# Reshaping a nanobody against a bacterial disulfide isomerase

The starting design was a nanobody with all three binding loops set against its target, a protein-disulfide isomerase from Gammaproteobacteria.

Target: MVKVHYFFDPMCGWCYGATYLLAAIAANTEIMLTLHPGGMIDNKAIEPNFRSHILANDERIAKMTGAQFGEKYIQRVKGNDEMILDSFITARAILTAKQLGIAPLDMLKAIQQAHYVDGKQVNHPEVLEELSAKLGLEGAQWHKAMNANLGIEQEEIQKSQLLMQKLQVHGYPTLILEVNNKFIVLPHTELYGKPDEWRKLVDSYIRSDSSTSQTNM

Starting nanobody: QVQLVESGGGMVQPGGSLRLSCAASGFSLNGYLMSWVRRAPGKGPEWVSTIFTRGNLTSYADSVKGRFTISRDNAKNTLYLQMNSLKPEDTALYYCARNSWYISPPFVYHWGQGTQVTVSS

Modelled complex:
């Protein structure tokens, strides 16, 4: 069994930029993909003086990964309105979607689209409810599950942080492949903009021919 | 304005100790994941240690485990790095960092000017 551990945070711009790399992994039925939420920012308003750093970094992400940062998001970051980032409520939404039968990666993508393209306030429960509805969930069921799940995000984030400590993961995003009790950091940052090489690298670890990859890949 | 100001560096003999401080202003440390990163002469940034949001869970690079301790005082809005049993290879410019410690590509959302630690006999 090949496992891939994706260490991410919903409010991390580089994780948004890396998300397209997860498609090859999620589509492969020989891979068990596990998402590990990070808890980078605990319900904090982004300082007006820091917003220029965010915009500069987003431009670098776009150049390296091809990720689209939408005009509504860019204007929100440039503007004066309060901009709260909350890794915990967004992680709870991903976990709640999973509990209700939606792939965690699909909810993560919806949150990232809402935030980085549409400029929506994804820390607001009504926005998360809209996203759940787009994914086919009933609004009342969603609301009830989100409330019943208060606190599960802290437990899951703590589990993720303990795993990061064990595996010496020190940043987001990080992709770790687990095969035969070995853990291998995937060099995803070297493969931005190189989707064929990325797919080939991932496939080379998955084939039952691991001995072939050692000899002449 | 968001600022991180590192201090407490200096020259010390091998086996010595130093305590680095990182004073934060313009934001509260208690809601952010915080790290120490160092840059030795002629090298890129190297992750040293992280303290996570909520609680006191910490993580360390193998090269410093058992010798260095990261901590924070939310009331003083200050991050610390206690460095014991210092070695010449710990010589570097030390930075505190908010929300980022990526190695490749090196990536830090914000850091200060750093504080120099020199370990020499």

With each chain numbered sequentially, CDR1 paired its backbone with target M40 and D42 through G31 and L33. CDR2 stretched from target G39 to the helix bearing Q161, while CDR3 reached target E47, F50 and the loop around H170. All structures and binding effects here are computed, not measured, and may be mistaken.

## Trial 1: S100→F + F107→S

In CDR3, S100 had no regular partner, and F107 rested against target N57. The predicted interface after these swaps was more stable, and the variant became the current lead.

F100 only grazed target H170 and G171, and S107 made no lasting contact. The benefit may have been indirect, since L33, T53 and Y109 gained packing against target M40, F88 and H53, respectively.

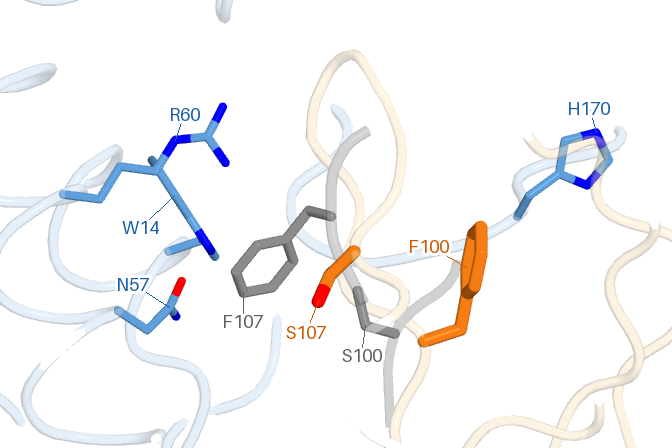
F107→S + S100→F near target N57 and H170, with old side chains gray, new ones orange and target residues blue. Throughout, dashed lines are the polar contacts of just the one model drawn; the text counts only contacts that most of the models share.

## Trial 2: G31→K + Y32→F + Y109→K

G31 paired with the backbone of target D42, Y32 lay against target I41 and K44, and Y109 against target F50 and H53. For predicted binding, the combination was very harmful.

K31 added a salt bridge to target D42, and F32 kept the old ring's partners. However, K109 lost target F50 and T53 lost target F88. The new charge pair apparently could not offset the costs.

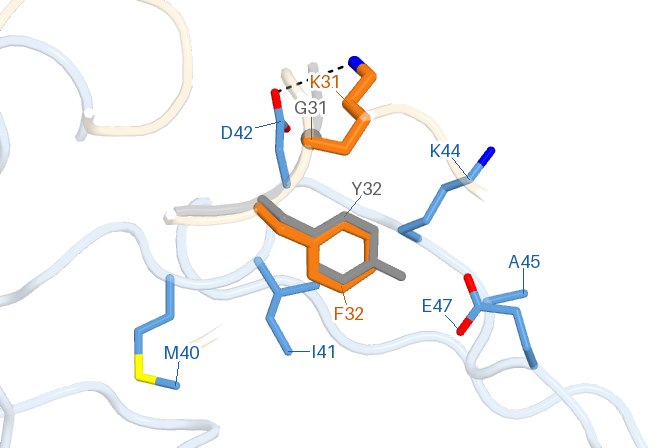
Y32→F + G31→K beside target I41, D42 and K44.

## Trial 3: F52→P + T53→E + I103→T

F52 touched target Q161, T53 hydrogen-bonded to target G39 and touched F88, and I103 met target W14. Relative to the current lead, predicted affinity fell sharply.

The complex could not be modelled reliably, so new contacts are unknown. Proline may have distorted CDR2, or glutamate's charge may have fitted poorly.

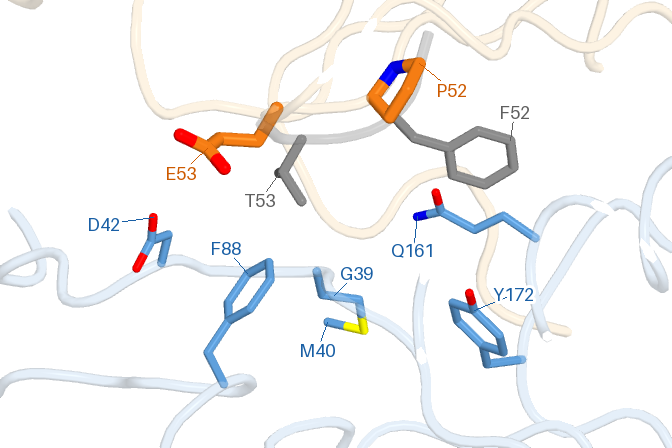
T53→E + F52→P with target G39, F88 and Q161.

## Trial 4: G31→M + T53→S

Both old residues hydrogen-bonded to the target's backbone, G31 at D42 and T53 at G39. Binding after the swaps was predicted to be much weaker.

No trustworthy placement emerged. Serine retains threonine's hydroxyl, making the loss of a small, flexible glycine the likelier suspect.

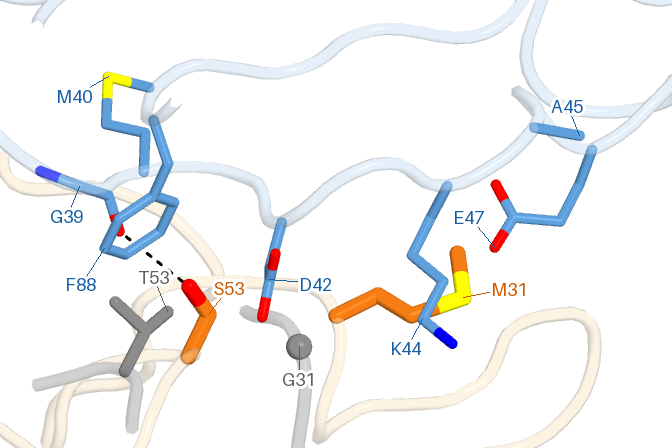
T53→S + G31→M with target G39, D42 and F88.

## Trial 5: G31→S + L33→Q + Y102→G

G31 and L33 made backbone bonds to target D42 and M40, with L33 also nestling against that methionine. Y102 skimmed target G171 through P173. The modelled interface afterward was less stable.

Q33 and G102 both hydrogen-bonded to target Y172, but positions 33 and 99 stopped packing against target M40. Polar bonds may have been a poor trade for hydrophobic contact.

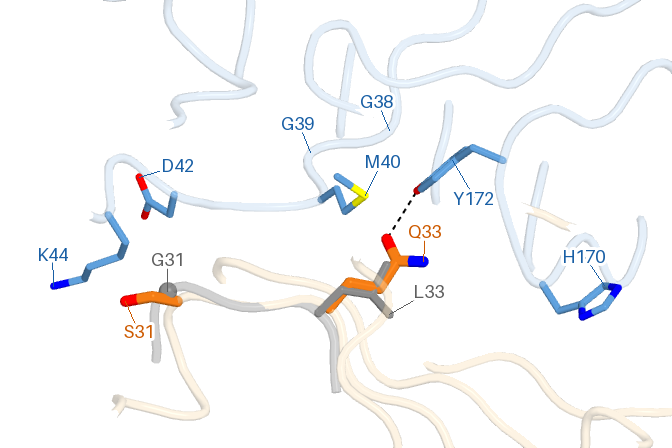
G31→S + L33→Q near target M40, D42 and Y172.

## Trial 6: F52→R + L57→N

F52 and L57 leaned on target Q161, with L57 also reaching target L162. The pair was computed to do severe harm to binding.

R52 hydrogen-bonded to target Y172 and N57 to target Q161, while N99 and Y109 lost their packing on target M40 and H53. This face of the target helix may prefer nonpolar cover.

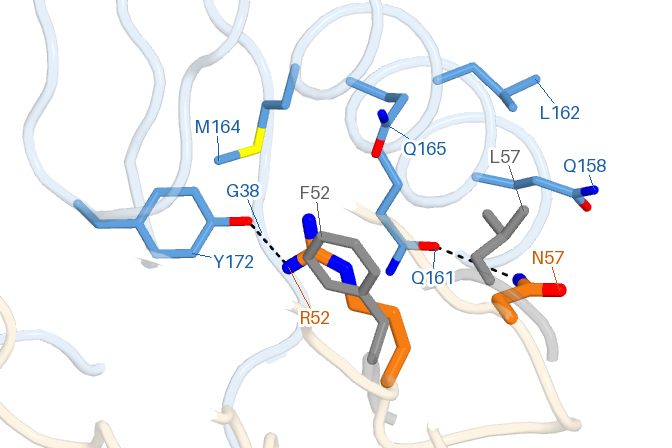
L57→N + F52→R beside target Q161, L162 and Y172.

## Trial 7: G31→S + F52→R + Y102→G

G31 bonded to target D42, F52 touched target Q161, and Y102 brushed the loop around target Y172. Expected affinity dropped far below the current lead's.

The binder's position was too uncertain for contacts to explain why. Each swap had already appeared in a losing combination, and regrouping them brought no rescue.

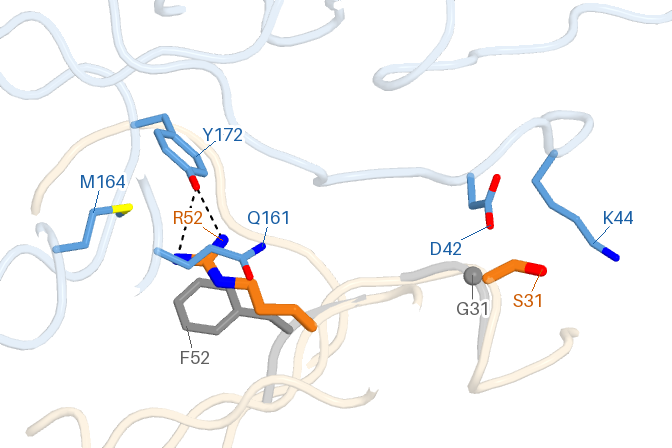
F52→R + G31→S with target D42, Q161 and Y172.

## Trial 8: F52→S + T53→M + R54→W

F52 met target Q161, and T53 met target G39 and F88. R54 formed a salt bridge with target D42 and also contacted target F88 and Q154. Predicted binding was far weaker.

There was no dependable structure to inspect. Tryptophan cannot make that salt bridge, though changing three neighbours may also have reshaped the loop.

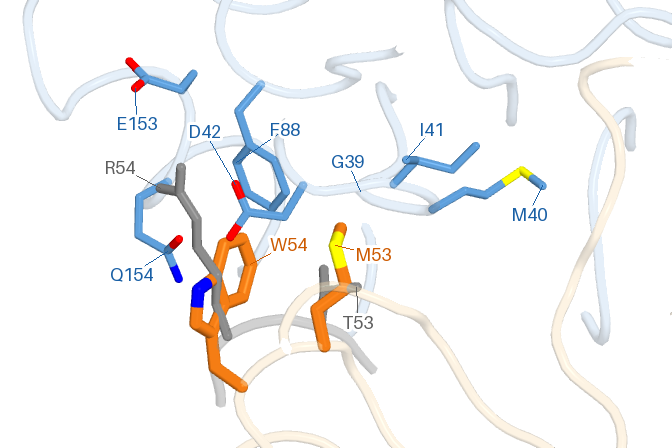
R54→W + T53→M near target D42 and F88, with the variant laid onto the earlier design's pose.

## Trial 9: L33→F + R54→W + N99→Y

L33 paired with target M40, R54 bridged to target D42, and N99 touched target M40 and I41. The computed interface became less stable.

Y99 kept those partners. F33 reached target G39, Q161 and Y172 but lost its backbone bond, while W54 lay against target Q154 and Q158 without a salt bridge. Larger rings probably did not repay the missing polar anchors.

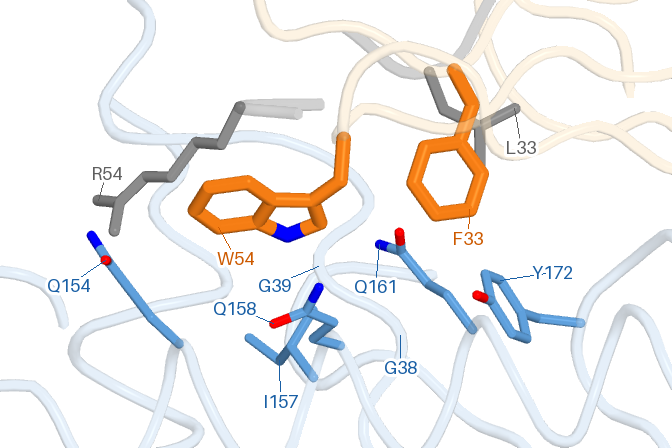
L33→F + R54→W among target G39, Q154, Q158 and Y172.

## Trial 10: R54→K + W101→M

R54 held its charge pair with target D42, while W101 lay against target M40 and F50. For predicted binding, the swaps were about inconsequential, and neither was kept.

K54 preserved the salt bridge, and M101 found no consistent partner. This suggests that a positive charge suffices at 54 and that the ring at 101 was dispensable.

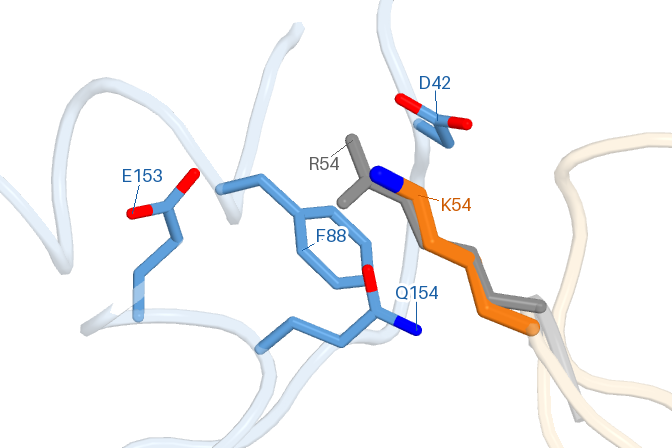
R54→K beside target D42, F88 and Q154.

## Trial 11: G31→S + T53→P

G31 bonded to the target's backbone at D42, and T53 did so at G39. Predicted affinity was greatly lowered relative to the current lead.

S31 kept its bond and added contact with target K44. P53 sat against target G39 and F88 without a hydrogen bond. Glycine may permit a backbone shape that serine strains, but this pair cannot separate the two swaps.

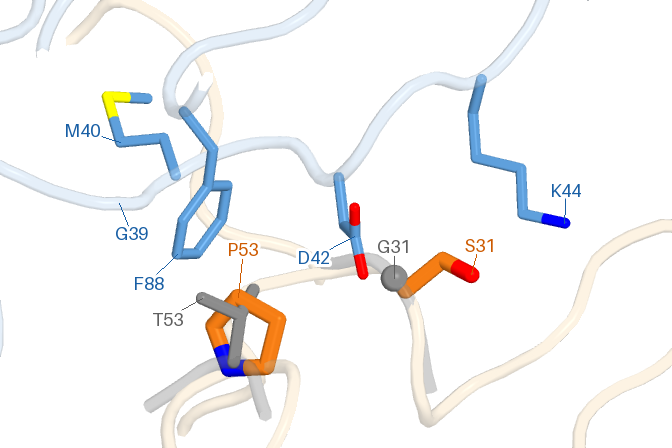
G31→S + T53→P near target G39, D42, K44 and F88.

## Trial 12: R54→S + R98→P + H110→L

R54 and R98 formed salt bridges to target D42 and E47, and H110 lightly touched target F50. Binding afterward was modelled as weaker.

S54 hydrogen-bonded to target Q161, while P98 and L110 had no stable partners. Giving up both charge pairs for so little plausibly caused the decline.

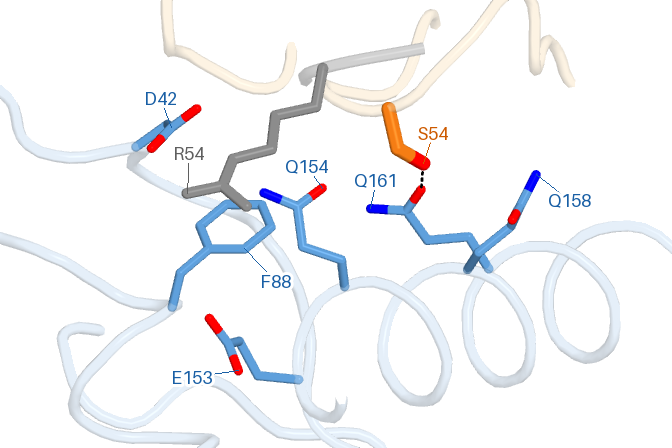
R54→S with target D42, Q154 and Q161.

## Trial 13: Y32→F + R98→F + W101→M

Y32 rested on target I41 and K44, R98 bridged to target E47, and W101 touched target M40 and F50. The predicted interface was more stable, and all three swaps entered the current lead.

F32 and F98 both met target F50, as did V2, and M101 shifted to target W14. The backbone of S28 gained hydrogen bonds to target K44 and E47. A hydrophobic cluster, together with closer CDR1 pairing, seems to have outweighed the lost salt bridge.

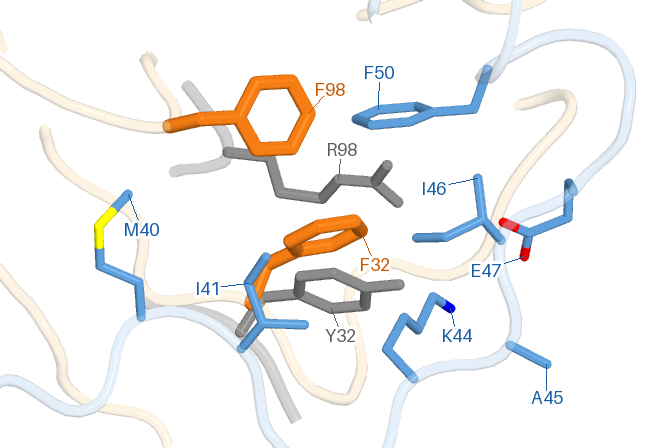
Y32→F + R98→F around target I41, E47 and F50.

## Trial 14: S28→Y + F32→Y

S28 used its backbone to bond with target K44 and E47, and F32 touched target I41, K44 and F50. These swaps were predicted to harm binding.

Y28 kept its backbone bonds, while Y32 added contact with target I46 and a hydrogen bond to target E47. The contacts do not explain the loss, although burying a hydroxyl may have cost more than its bond returned.

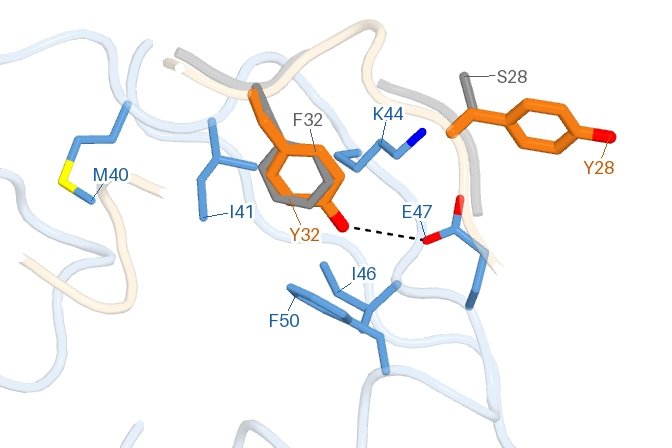
F32→Y + S28→Y near target K44, I46, E47 and F50.

## Trial 15: G31→Y + F32→W

G31 paired with target D42, next to F32's patch of target I41, K44 and F50. Compared with the current lead, computed affinity fell steeply.

W32 still reached target I41 and F50, but Y31 lost its backbone bond, and S28 and N30 lost theirs to target K44. The extra bulk probably pried CDR1 away.

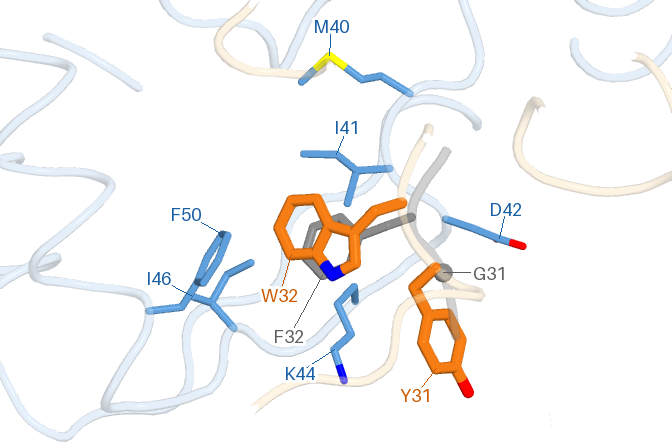
F32→W + G31→Y beside target I41, D42, K44 and F50.

## Trial 16: F100→N + Y109→E

F100 skirted target H170 through Y172, and Y109 by now had no persistent contact. Predicted binding was about the same, so the current lead stayed.

Neither new residue engaged the target steadily, suggesting that these side chains contributed little in this design.

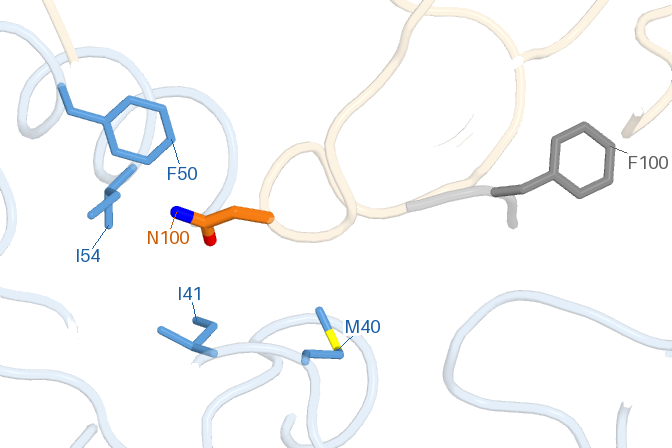
F100→N near target M40 and F50, with the old binder laid onto the new pose.

## Trial 17: L33→M + F52→L + T53→P

L33 paired with and leaned on target M40, F52 touched target Q161, and T53 hydrogen-bonded to target G39. The modelled interface became more stable, and all three swaps were kept.

M33 retained the backbone bond while touching target G39, M40 and Y172. L52 still met target Q161, and P53 fitted against target G39, D42 and F88. Snugger packing may explain the gain. Proline's presence here also casts suspicion on G31→S in trial 11, though its new neighbours may have helped it fit.

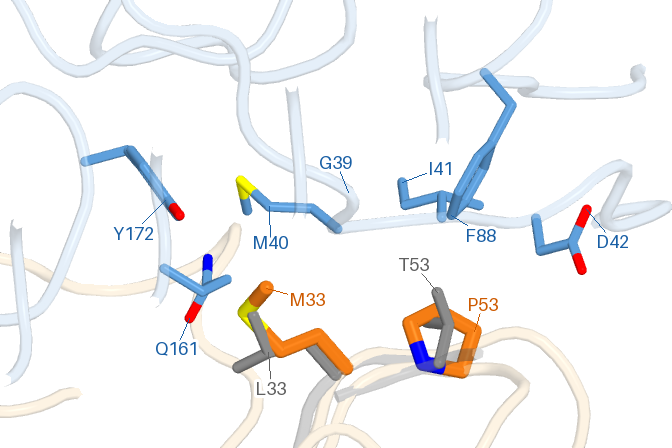
T53→P + L33→M among target G39, M40, F88 and Y172.

## The resulting design

The best design came from trial 17 and carried the swaps from trials 1, 13 and 17. Its predicted binding was far better than the starting design's, with a confidently modelled interface.

Final nanobody: QVQLVESGGGMVQPGGSLRLSCAASGFSLNGFMMSWVRRAPGKGPEWVSTILPRGNLTSYADSVKGRFTISRDNAKNTLYLQMNSLKPEDTALYYCAFNFMYISPPSVYHWGQGTQVTVSS

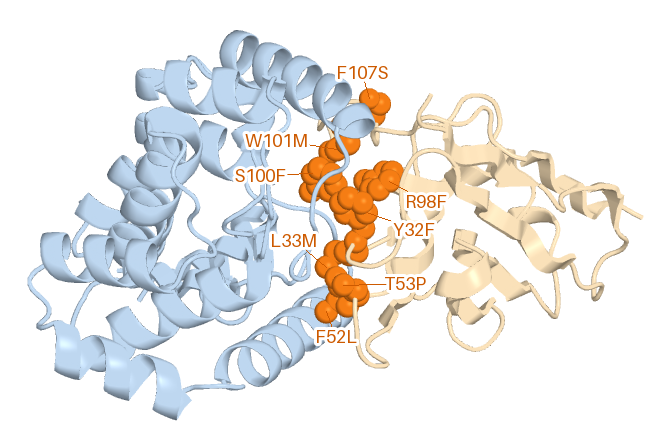
The final complex, with the target pale blue, the binder pale orange and side chains that differ from the start as orange spheres.

## What this target wants

Swaps always came in groups, so preferences at single positions are inferences. The predictions favor a CDR1 held close to target M40 through E47 by backbone bonds from binder positions 28, 30, 31 and 33. Glycine looks best at 31, as every variant replacing it fared worse.

Around that strand, they favor fitted nonpolar side chains: phenylalanines at 32 and 98 against target F50, methionine or leucine at 33 against target M40, and leucine or phenylalanine at 52 against target Q161. Proline suited 53 alongside M33 and L52. Position 54 appears to need arginine or lysine facing target D42, whereas 100, 101 and 109 look more forgiving.

The predictions argue against crowding CDR1, removing the positive charge at 54, or making 33, 52 and 57 polar. Added hydrogen bonds repeatedly failed to rescue a design, and the favored binders combined intact backbone pairing with close hydrophobic packing.